Target, a STAS domain-containing protein from Rhodococcus: MTVSDFTDVRSTAPARRHSIGIESYSPDLTVVRAVGELDMSARADLVNALDGALRGNAVVLLDLSAVDFMYSGAASVIVDAVERSDGRVEVFAPTRPARRVLDAVGASFIGEDPSAR

Starting binder, a 122-residue nanobody: QVQLVESGGGLVQPGGSLRLSCAASGFTSNIYMMGWYRQAPGKQRELVARFLIVGLTDYADSVKGRFTISGDNAKNTVYLQMNSLKPEDTAVYYCNAERYSRRGGVTKEDYWGQGTQVTVSS

Predicted complex (target, then binder):
């Protein structure tokens, strides 16, 4: 392992294919923005971002507009956050990849057809 | 508590343009989203465009590139610029606003305008 100190540099690891950020829009509204591919590697980042945003009292808007792919476990994290926050999390999912997975797990999100409610 | 006033509908020839406006009045604090839906006879109401107060927009696939939603947050007003109109765009267009309320917890309130007719016909 001592020789591997030079070889343990993670320069050969692929860059993450997602990013998740938090922005306070106002004292009452926090935005969590997810970008890219929410595969299994994004789960912890998504949990941490939602937990962080929920520590305050603001409504949390989860912006999935830049999400190109979402695995079912990410949708489960989102559903859990919506349920345990008692409605403080609003999910914005304007793209088909996120919508399909959210629909499949029965999640509510902004952009559902109001006539279907 | 929130009233939505739509304007700008009418009759236009194919390829023409119309600009819809929707102004929210009344208890407008915490409106976080406004938008447009449309309903043609015998069809379900469908999304046309959304404007979120944080600056995000969303469009139905059938109108992308032809319609543009914009908002003036200071006036609680959204606009829908409709270009290259087609007969398929004929419908009643409804303004929608959503706000959140903290009465006993966070709840969402939906408000709808009366609708404005858009007819695209030669």
């Amino acid at each position: 392992m001592t020789v591997s100190d030079f070889t343990d540099v993670r320069s050969t690891a692929p860059a993450r294919r997602h990013s998740i950020g938090i922005e306070s829009y106002s004292p009452d509204l926090t935005v969590v923005r997810a970008v890219g591919e929410l595969d299994m590697s994004a789960r912890a980042d998504l949990v941490n971002a939602l937990d962080g945003a929920l520590r305050g009292n603001a409504v949390v808007l989860l912006d999935l507009s830049a999400v190109d792919f979402m695995y079912s476990g990410a949708a489960s994290v989102i559903v859990d956050a919506v349920e345990r926050s008692d409605g403080r999390v609003e999910v914005f999912a304007p793209t088909r990849p996120a919508r399909r997975v959210l629909d499949a797990v029965g999640a509510s999100f902004i952009g559902e057809d109001p006539s279907a409610r | 508590q929130v009233q939505l006033v739509e304007s700008g509908g009418g009759l236009v020839q194919p390829g023409g343009s119309l600009r819809l406006s929707c102004a929210a009045s009344g208890f407008t604090s915490n409106i976080y989203m406004m938008g447009w839906y449309r309903q043609a006879p015998g069809k379900q109401r469908e999304l046309v465009a959304r404007f979120l107060i944080v600056g995000l927009t969303d469009y139905a696939d059938s109108v992308k590139g032809r319609f543009t939603i914009s908002g003036d947050n200071a006036k609680n007003t959204v606009y829908l610029q409709m270009n290259s109109l087609k007969p398929e765009d004929t419908a009643v267009y409804y303004c929608n606003a959503e706000r959140y309320s903290r009465r006993g917890g966070v709840t969402k309130e939906d408000y709808w305008g009366q609708g404005t007719q858009v007819t695209v016909s030669s």

The site spans a hydrophobic strand surface on the target (Tyr25, Val59, Leu61, Phe92) and loop residue Ile110, bordered by charged Glu90, Arg96, Arg99 and Arg117. Binder CDR2 covers Tyr25, Leu61 and Phe92, while CDR3 reaches Val59, Glu90 and Arg117. Numbering is sequential along each chain, not by an antibody scheme. All structures and outcomes here are computed, and none is a laboratory measurement. Each design mutates the template, the best binder so far, and is compared with it.

Y32M+V54D is predicted to be highly unfavorable for binding. In the template, binder Tyr32 grazes target Glu90 and Val54 rests against target Tyr25. The variant has no reliable pose. Placing a carboxylate against an aromatic ring may be costly, but the two mutations cannot be separated.

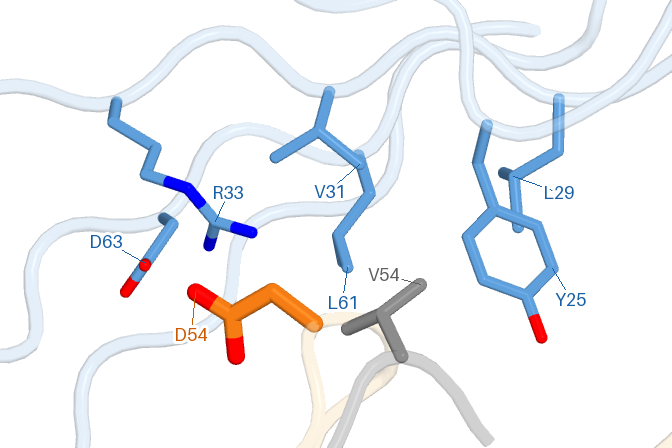
V54D overlaid on the template pose near target Tyr25, Leu29 and Leu61, with the old side chain gray, the new one orange and target residues blue. Here and below, any dashes link polar atoms that lie close in one sampled model; a bond that most other predictions lack is treated as absent in the text.

All told, the L52K+Y100V variant is expected to bind much more weakly. Binder Leu52 covers target Leu61 and Phe92, and Tyr100 covers target Val59. No dependable pose remains, plausibly because lysine brings charge onto a nonpolar patch while valine lacks the ring's reach.

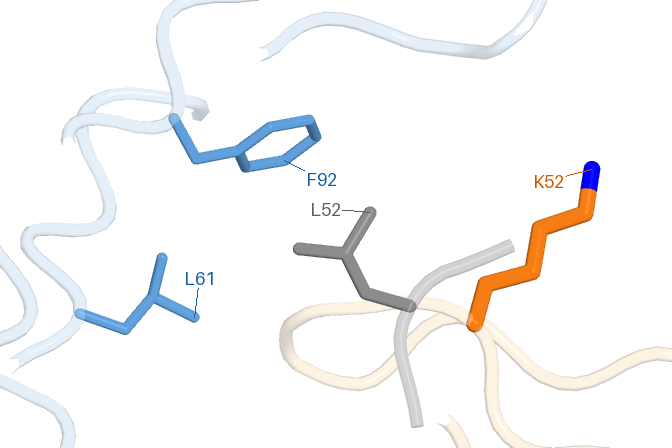
L52K beside target Leu61 and Phe92.

Following L56V+K108L, the modelled complex is far less stable. Binder Leu56 lies against target Asp63 and Phe92, and Lys108 forms a salt bridge with target Glu90. Valine is shorter and leucine cannot pair with an acid, although the uncertain pose leaves the cause open.

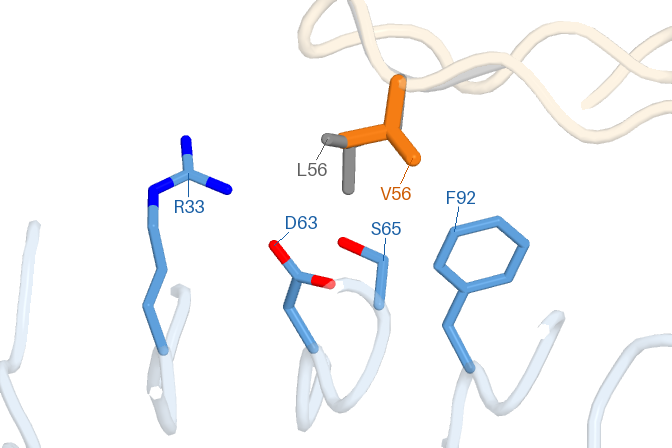
L56V overlaid on the template pose near target Asp63 and Phe92.

The Y32R+K108Y substitutions sharply reduce predicted affinity. Both binder positions adjoin target Glu90. Arginine at 32 could in principle replace the charge removed from 108, but no credible pose emerges to support such an exchange.

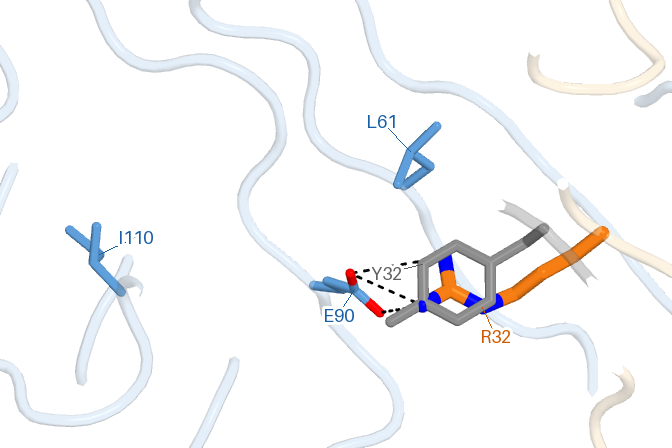
Y32R with target Leu61, Glu90 and Ile110.

If the binder is edited by E98L+Y100F, it is predicted to bind much more strongly, and this design becomes the template. Binder Phe100 retains target Val59 and adds Asp28, while position 98 makes no persistent contact before or after. Elsewhere, binder Tyr32 settles against target Glu90, Val54 reaches Leu61, and Arg102 hydrogen-bonds to the Asp28 backbone. Shedding a hydroxyl and a charge may suit this largely nonpolar face, though neither mutation is tested alone.

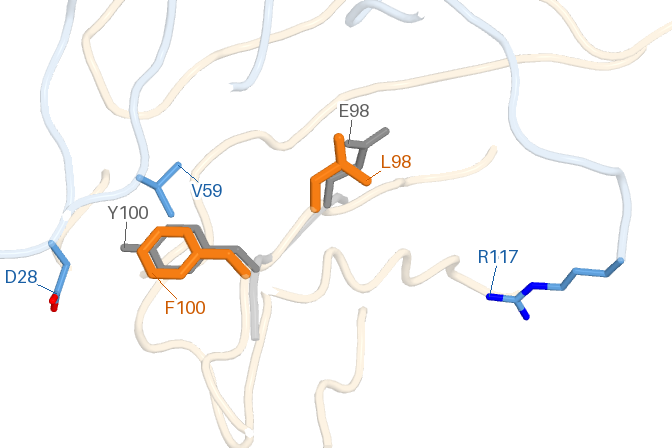
E98L+Y100F with target Asp28, Val59 and Arg117.

N30S+F100R, applied to the new template, yields a much looser predicted binder. Binder position 30 loses its marginal contact with target Asp28. Arg100 keeps target Val59 but turns from Asp28 to pair with Glu90 and hydrogen-bond to the Gly87 backbone. Binder Lys108 loses its packing on Glu90, perhaps through competition, and binder Asp61 loses its salt bridge to target Arg96.

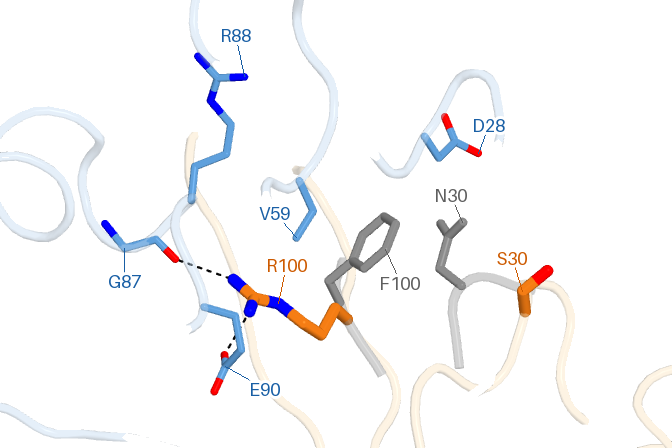
N30S+F100R with target Asp28, Val59, Gly87 and Glu90.

F100W+R102L is strongly unfavorable for computed binding. Binder Trp100 stays on target Val59 and trades Asp28 for Leu29. Leu102 still touches target Asp28 but gives up arginine's salt bridge there and its hydrogen bonds to the Asp28 and Asn57 backbones. Losing this polar anchor may outweigh anything the larger ring offers.

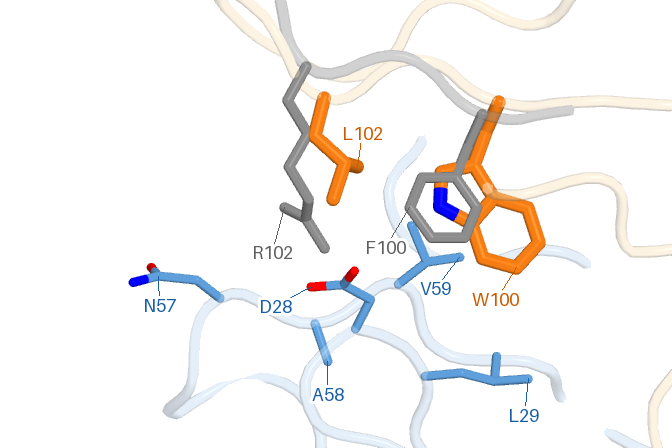
F100W+R102L with target Asp28, Leu29, Asn57 and Val59.

Overall, the D58P+V106L variant is predicted to bind far more weakly. Binder Asp58 sits on target Phe92 and Pro94, and Val106 fits against target Val59, Gly87 and Arg88. The variant cannot be placed with confidence. Proline might distort the binder backbone, or leucine might crowd its niche.

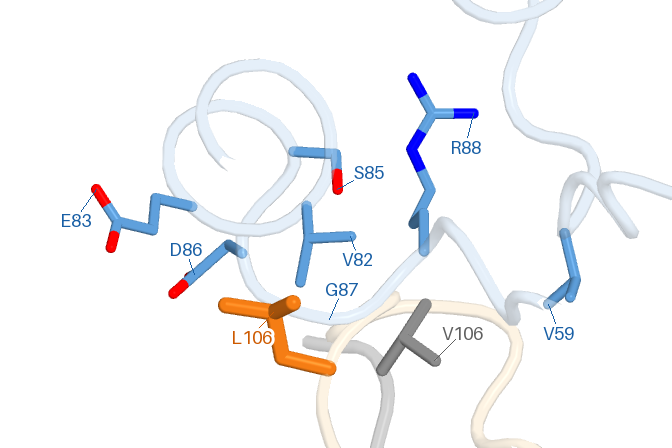
V106L overlaid on the template pose near target Val59, Gly87 and Arg88.

With F100R+T107V, the complex is expected to be much less stable. This time binder Arg100 contacts only target Val59, and position 107 stays off the interface. Binder Arg102 loses its salt bridge and backbone hydrogen bond to target Asp28. Both Arg100 designs break that hydrogen bond, suggesting that phenylalanine helps position the loop.

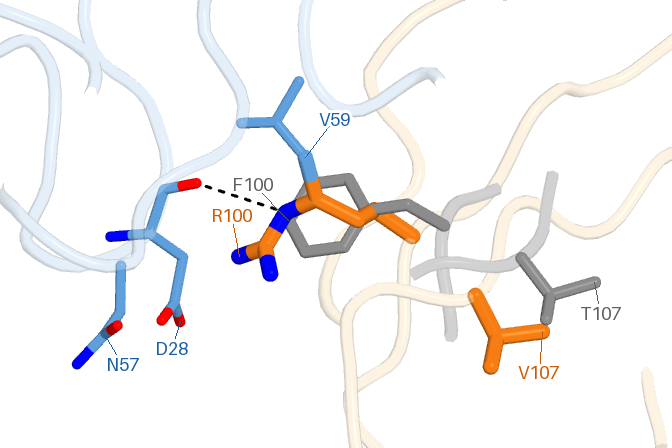
F100R+T107V with target Asp28, Asn57 and Val59.

The R102L+K108Y pair greatly lowers modelled affinity. It removes two CDR3 cations, Arg102 and Lys108, which pair with target Asp28 and Glu90 and also donate hydrogen bonds to the target backbone. Neither replacement can form a salt bridge, which may explain why no well-defined pose is found.

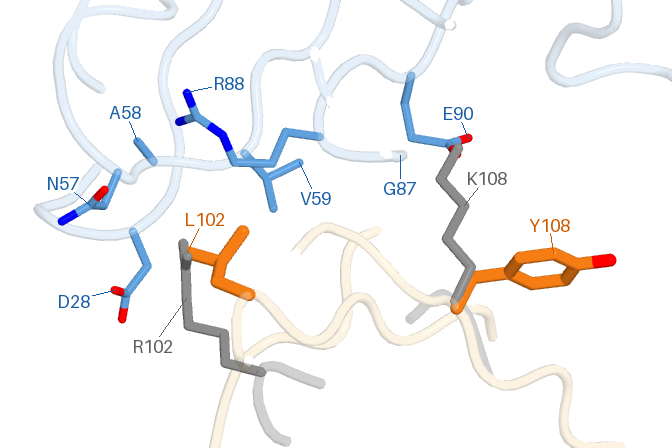
R102L+K108Y overlaid on the template pose near target Asp28, Asn57 and Glu90.

Edited by Y32H+L56R, the binder is predicted to hold the target far less strongly. Binder His32 touches target Leu29 instead of hydrogen-bonding to Glu90. Arg56 leaves target Asp63 and Phe92 for a salt bridge with Glu23 and a hydrogen bond to Tyr25, but approaches the like-charged Arg33. The pose shifts, and neighboring CDR2 contacts with target Leu61 and Pro94 disappear.

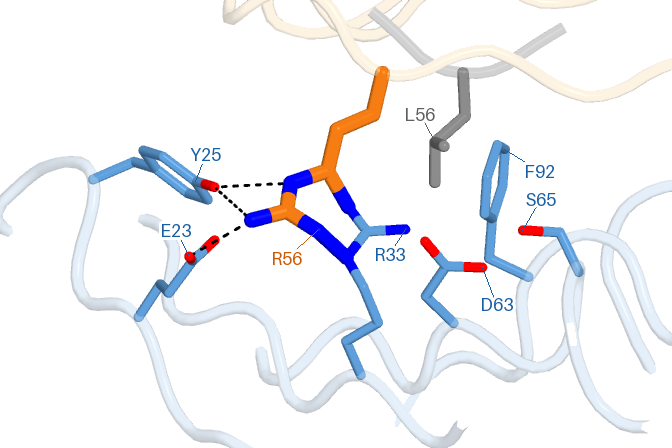
L56R with target Glu23, Tyr25, Arg33 and Phe92.

L52E+F100K yields a much looser binder in the prediction, with no trustworthy pose. Charges replace the binder's hydrophobic cover over target Leu61 and Phe92 (position 52) and Val59 (position 100). Either sign of charge at 52 has now accompanied a large loss, consistent with the cost of burying it.

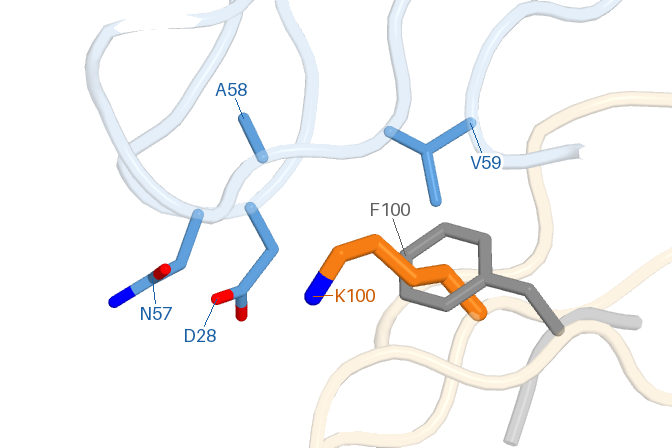
F100K with target Asp28, Asn57 and Val59.

M33F+L52F is predicted to be very unfavorable for binding. Binder Phe52 preserves the contacts with target Leu61 and Phe92, but Phe33 abandons methionine's partner, target Ile110, and only brushes Glu90. The binder moves, and its Arg50 also loses Ile110. Two rigid rings may be too bulky here despite their hydrophobicity.

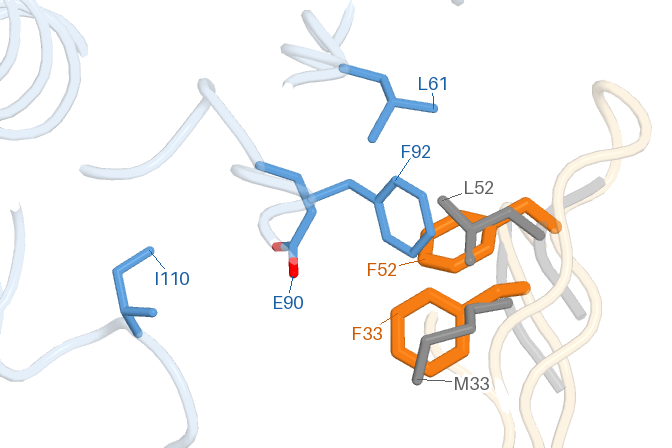
M33F+L52F with target Leu61, Glu90, Phe92 and Ile110.

Taken together, R50A+K108T gives a variant expected to bind much more weakly. Binder Ala50 loses target Ile110 and scarcely reaches Phe92. Thr108 hydrogen-bonds to target Glu90 but lacks lysine's salt bridge and its bond to the Val89 backbone. The pose changes, perhaps because both replacements are too short to maintain the original contacts.

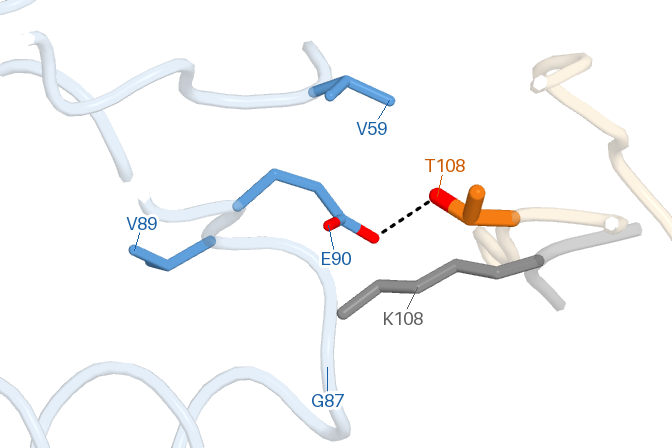
K108T with target Val59, Gly87, Val89 and Glu90.

Following L56R+F100S, the computed complex is far less stable. Binder Arg56 now pairs with target Asp63 and hydrogen-bonds to Ser65, but again leaves Phe92 and nears Arg33. Ser100 bonds to the target Asp28 backbone and touches Val59, while binder Arg102 loses its own bond to that backbone. The new polar contacts apparently fail to repay the reduced hydrophobic coverage.

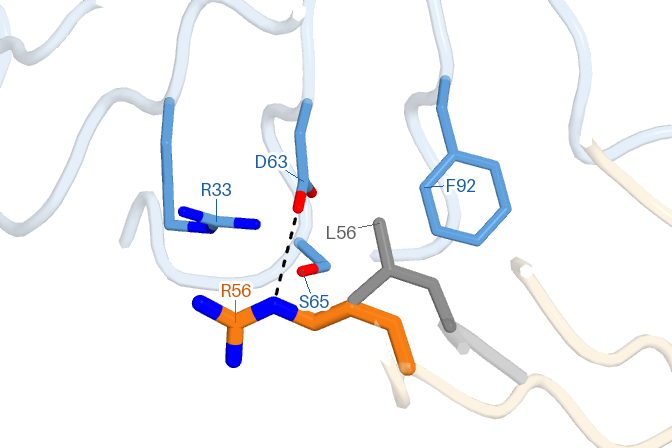
L56R with target Arg33, Asp63, Ser65 and Phe92.

The Y32Q+L56M substitutions cut predicted affinity severely. Binder Tyr32 had packed against and hydrogen-bonded to target Glu90, and Leu56 had covered target Asp63 and Phe92. Both replacements are more flexible, but without a reliable pose the contacts cannot explain the loss.

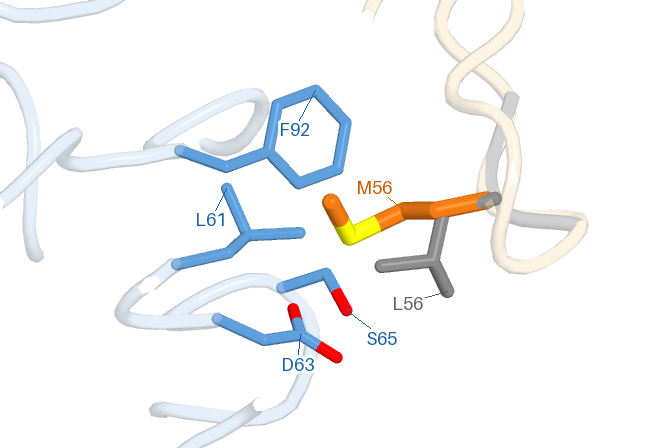
L56M overlaid on the template pose near target Leu61, Asp63 and Phe92.

If edited by R50L+L52G, the binder is expected to bind more strongly, and this design becomes the template. Binder Leu50 contacts target Phe92 as well as Ile110, and removes a charge that lay near target Arg99 in the starting design. Gly52 makes no lasting contact, but its neighbors take over: binder Met33 reaches target Phe92, and Ile53 reaches Leu29 and Leu61. Glycine may make room for this repacking, which prevails despite lost hydrogen bonds from binder Ile53 and Arg102. The individual contributions are unresolved.

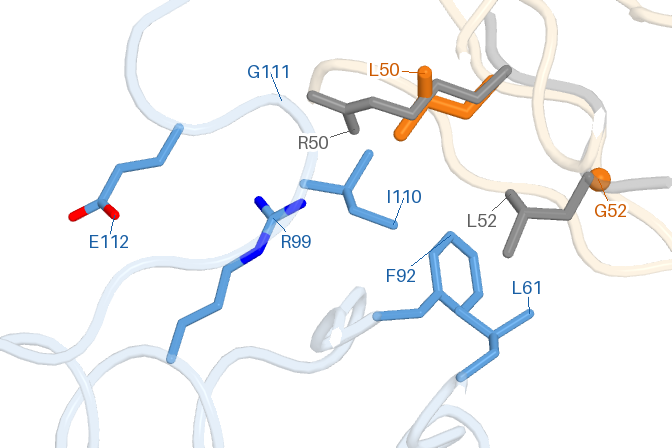
R50L+L52G with target Leu61, Phe92, Arg99 and Ile110.

L50N+L98V, applied to this template, yields a far looser predicted binder with no confident placement. Binder Leu50 spans target Phe92 and Ile110, and Leu98 now also touches Ile110. A polar amide and a shorter side chain probably cover this hydrophobic patch poorly.

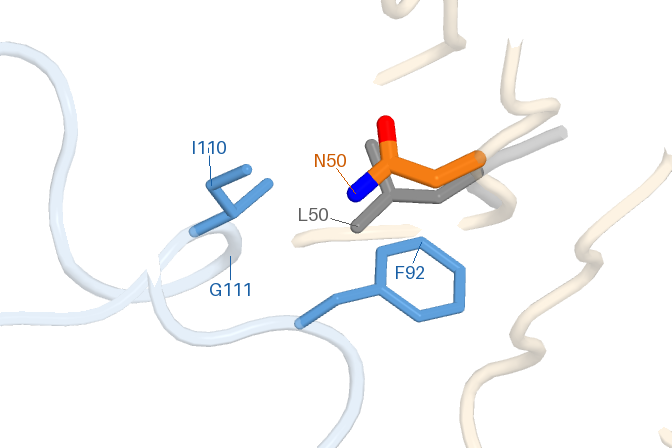
L50N with target Phe92, Ile110 and Gly111.

K108H+D110Y is unfavorable for predicted binding. Binder His108 keeps the hydrogen bond to the target Gly87 backbone and packs against Val59 and Glu90, while Tyr110 packs against and hydrogen-bonds to target Arg117. The salt bridges to Glu90 and Arg117 both vanish, suggesting that neutral contacts replace them only in part.

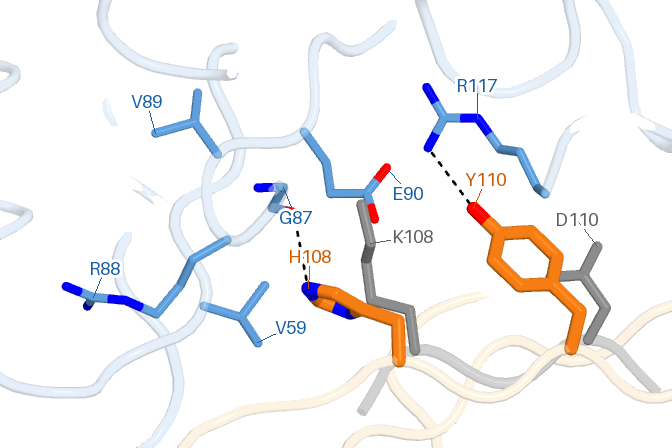
K108H+D110Y with target Val59, Gly87, Glu90 and Arg117.

The best design carries R50L+L52G+E98L+Y100F. It is predicted to bind much more strongly than the starting nanobody, with moderate confidence in its interface.

Final binder: QVQLVESGGGLVQPGGSLRLSCAASGFTSNIYMMGWYRQAPGKQRELVALFGIVGLTDYADSVKGRFTISGDNAKNTVYLQMNSLKPEDTAVYYCNALRFSRRGGVTKEDYWGQGTQVTVSS

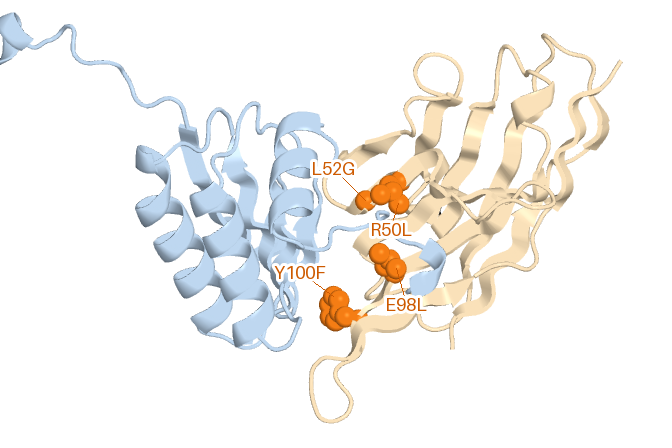
The final complex, with the target pale blue, the binder pale orange and side chains that differ from the start as orange spheres.

The predictions favor a closely fitted hydrophobic center. Binder Met33, Leu50 and Leu98 cover target Ile110, with the first two also on Phe92. Ile53, Val54 and Leu56 together cover target Tyr25, Leu29, Leu61 and Phe92, and glycine suits position 52 when paired with Leu50. Phenylalanine is the preferred residue at 100, over target Val59 and beside Val106.

At the rim, the predictions favor complementary charges: binder Arg102 and Lys108 for target Asp28 and Glu90, and binder Asp58, Asp61 and Asp110 for target Arg99, Arg96 and Arg117. Binder Tyr32 adds a hydrogen bond to Glu90. Disfavored designs include those with charges at binder positions 52, 54, 56 or 100, paired rings at 33 and 52, alanine or asparagine at 50, or neutral replacements for the CDR3 salt bridges. Because every design changes two residues, these preferences are inferred from pairs.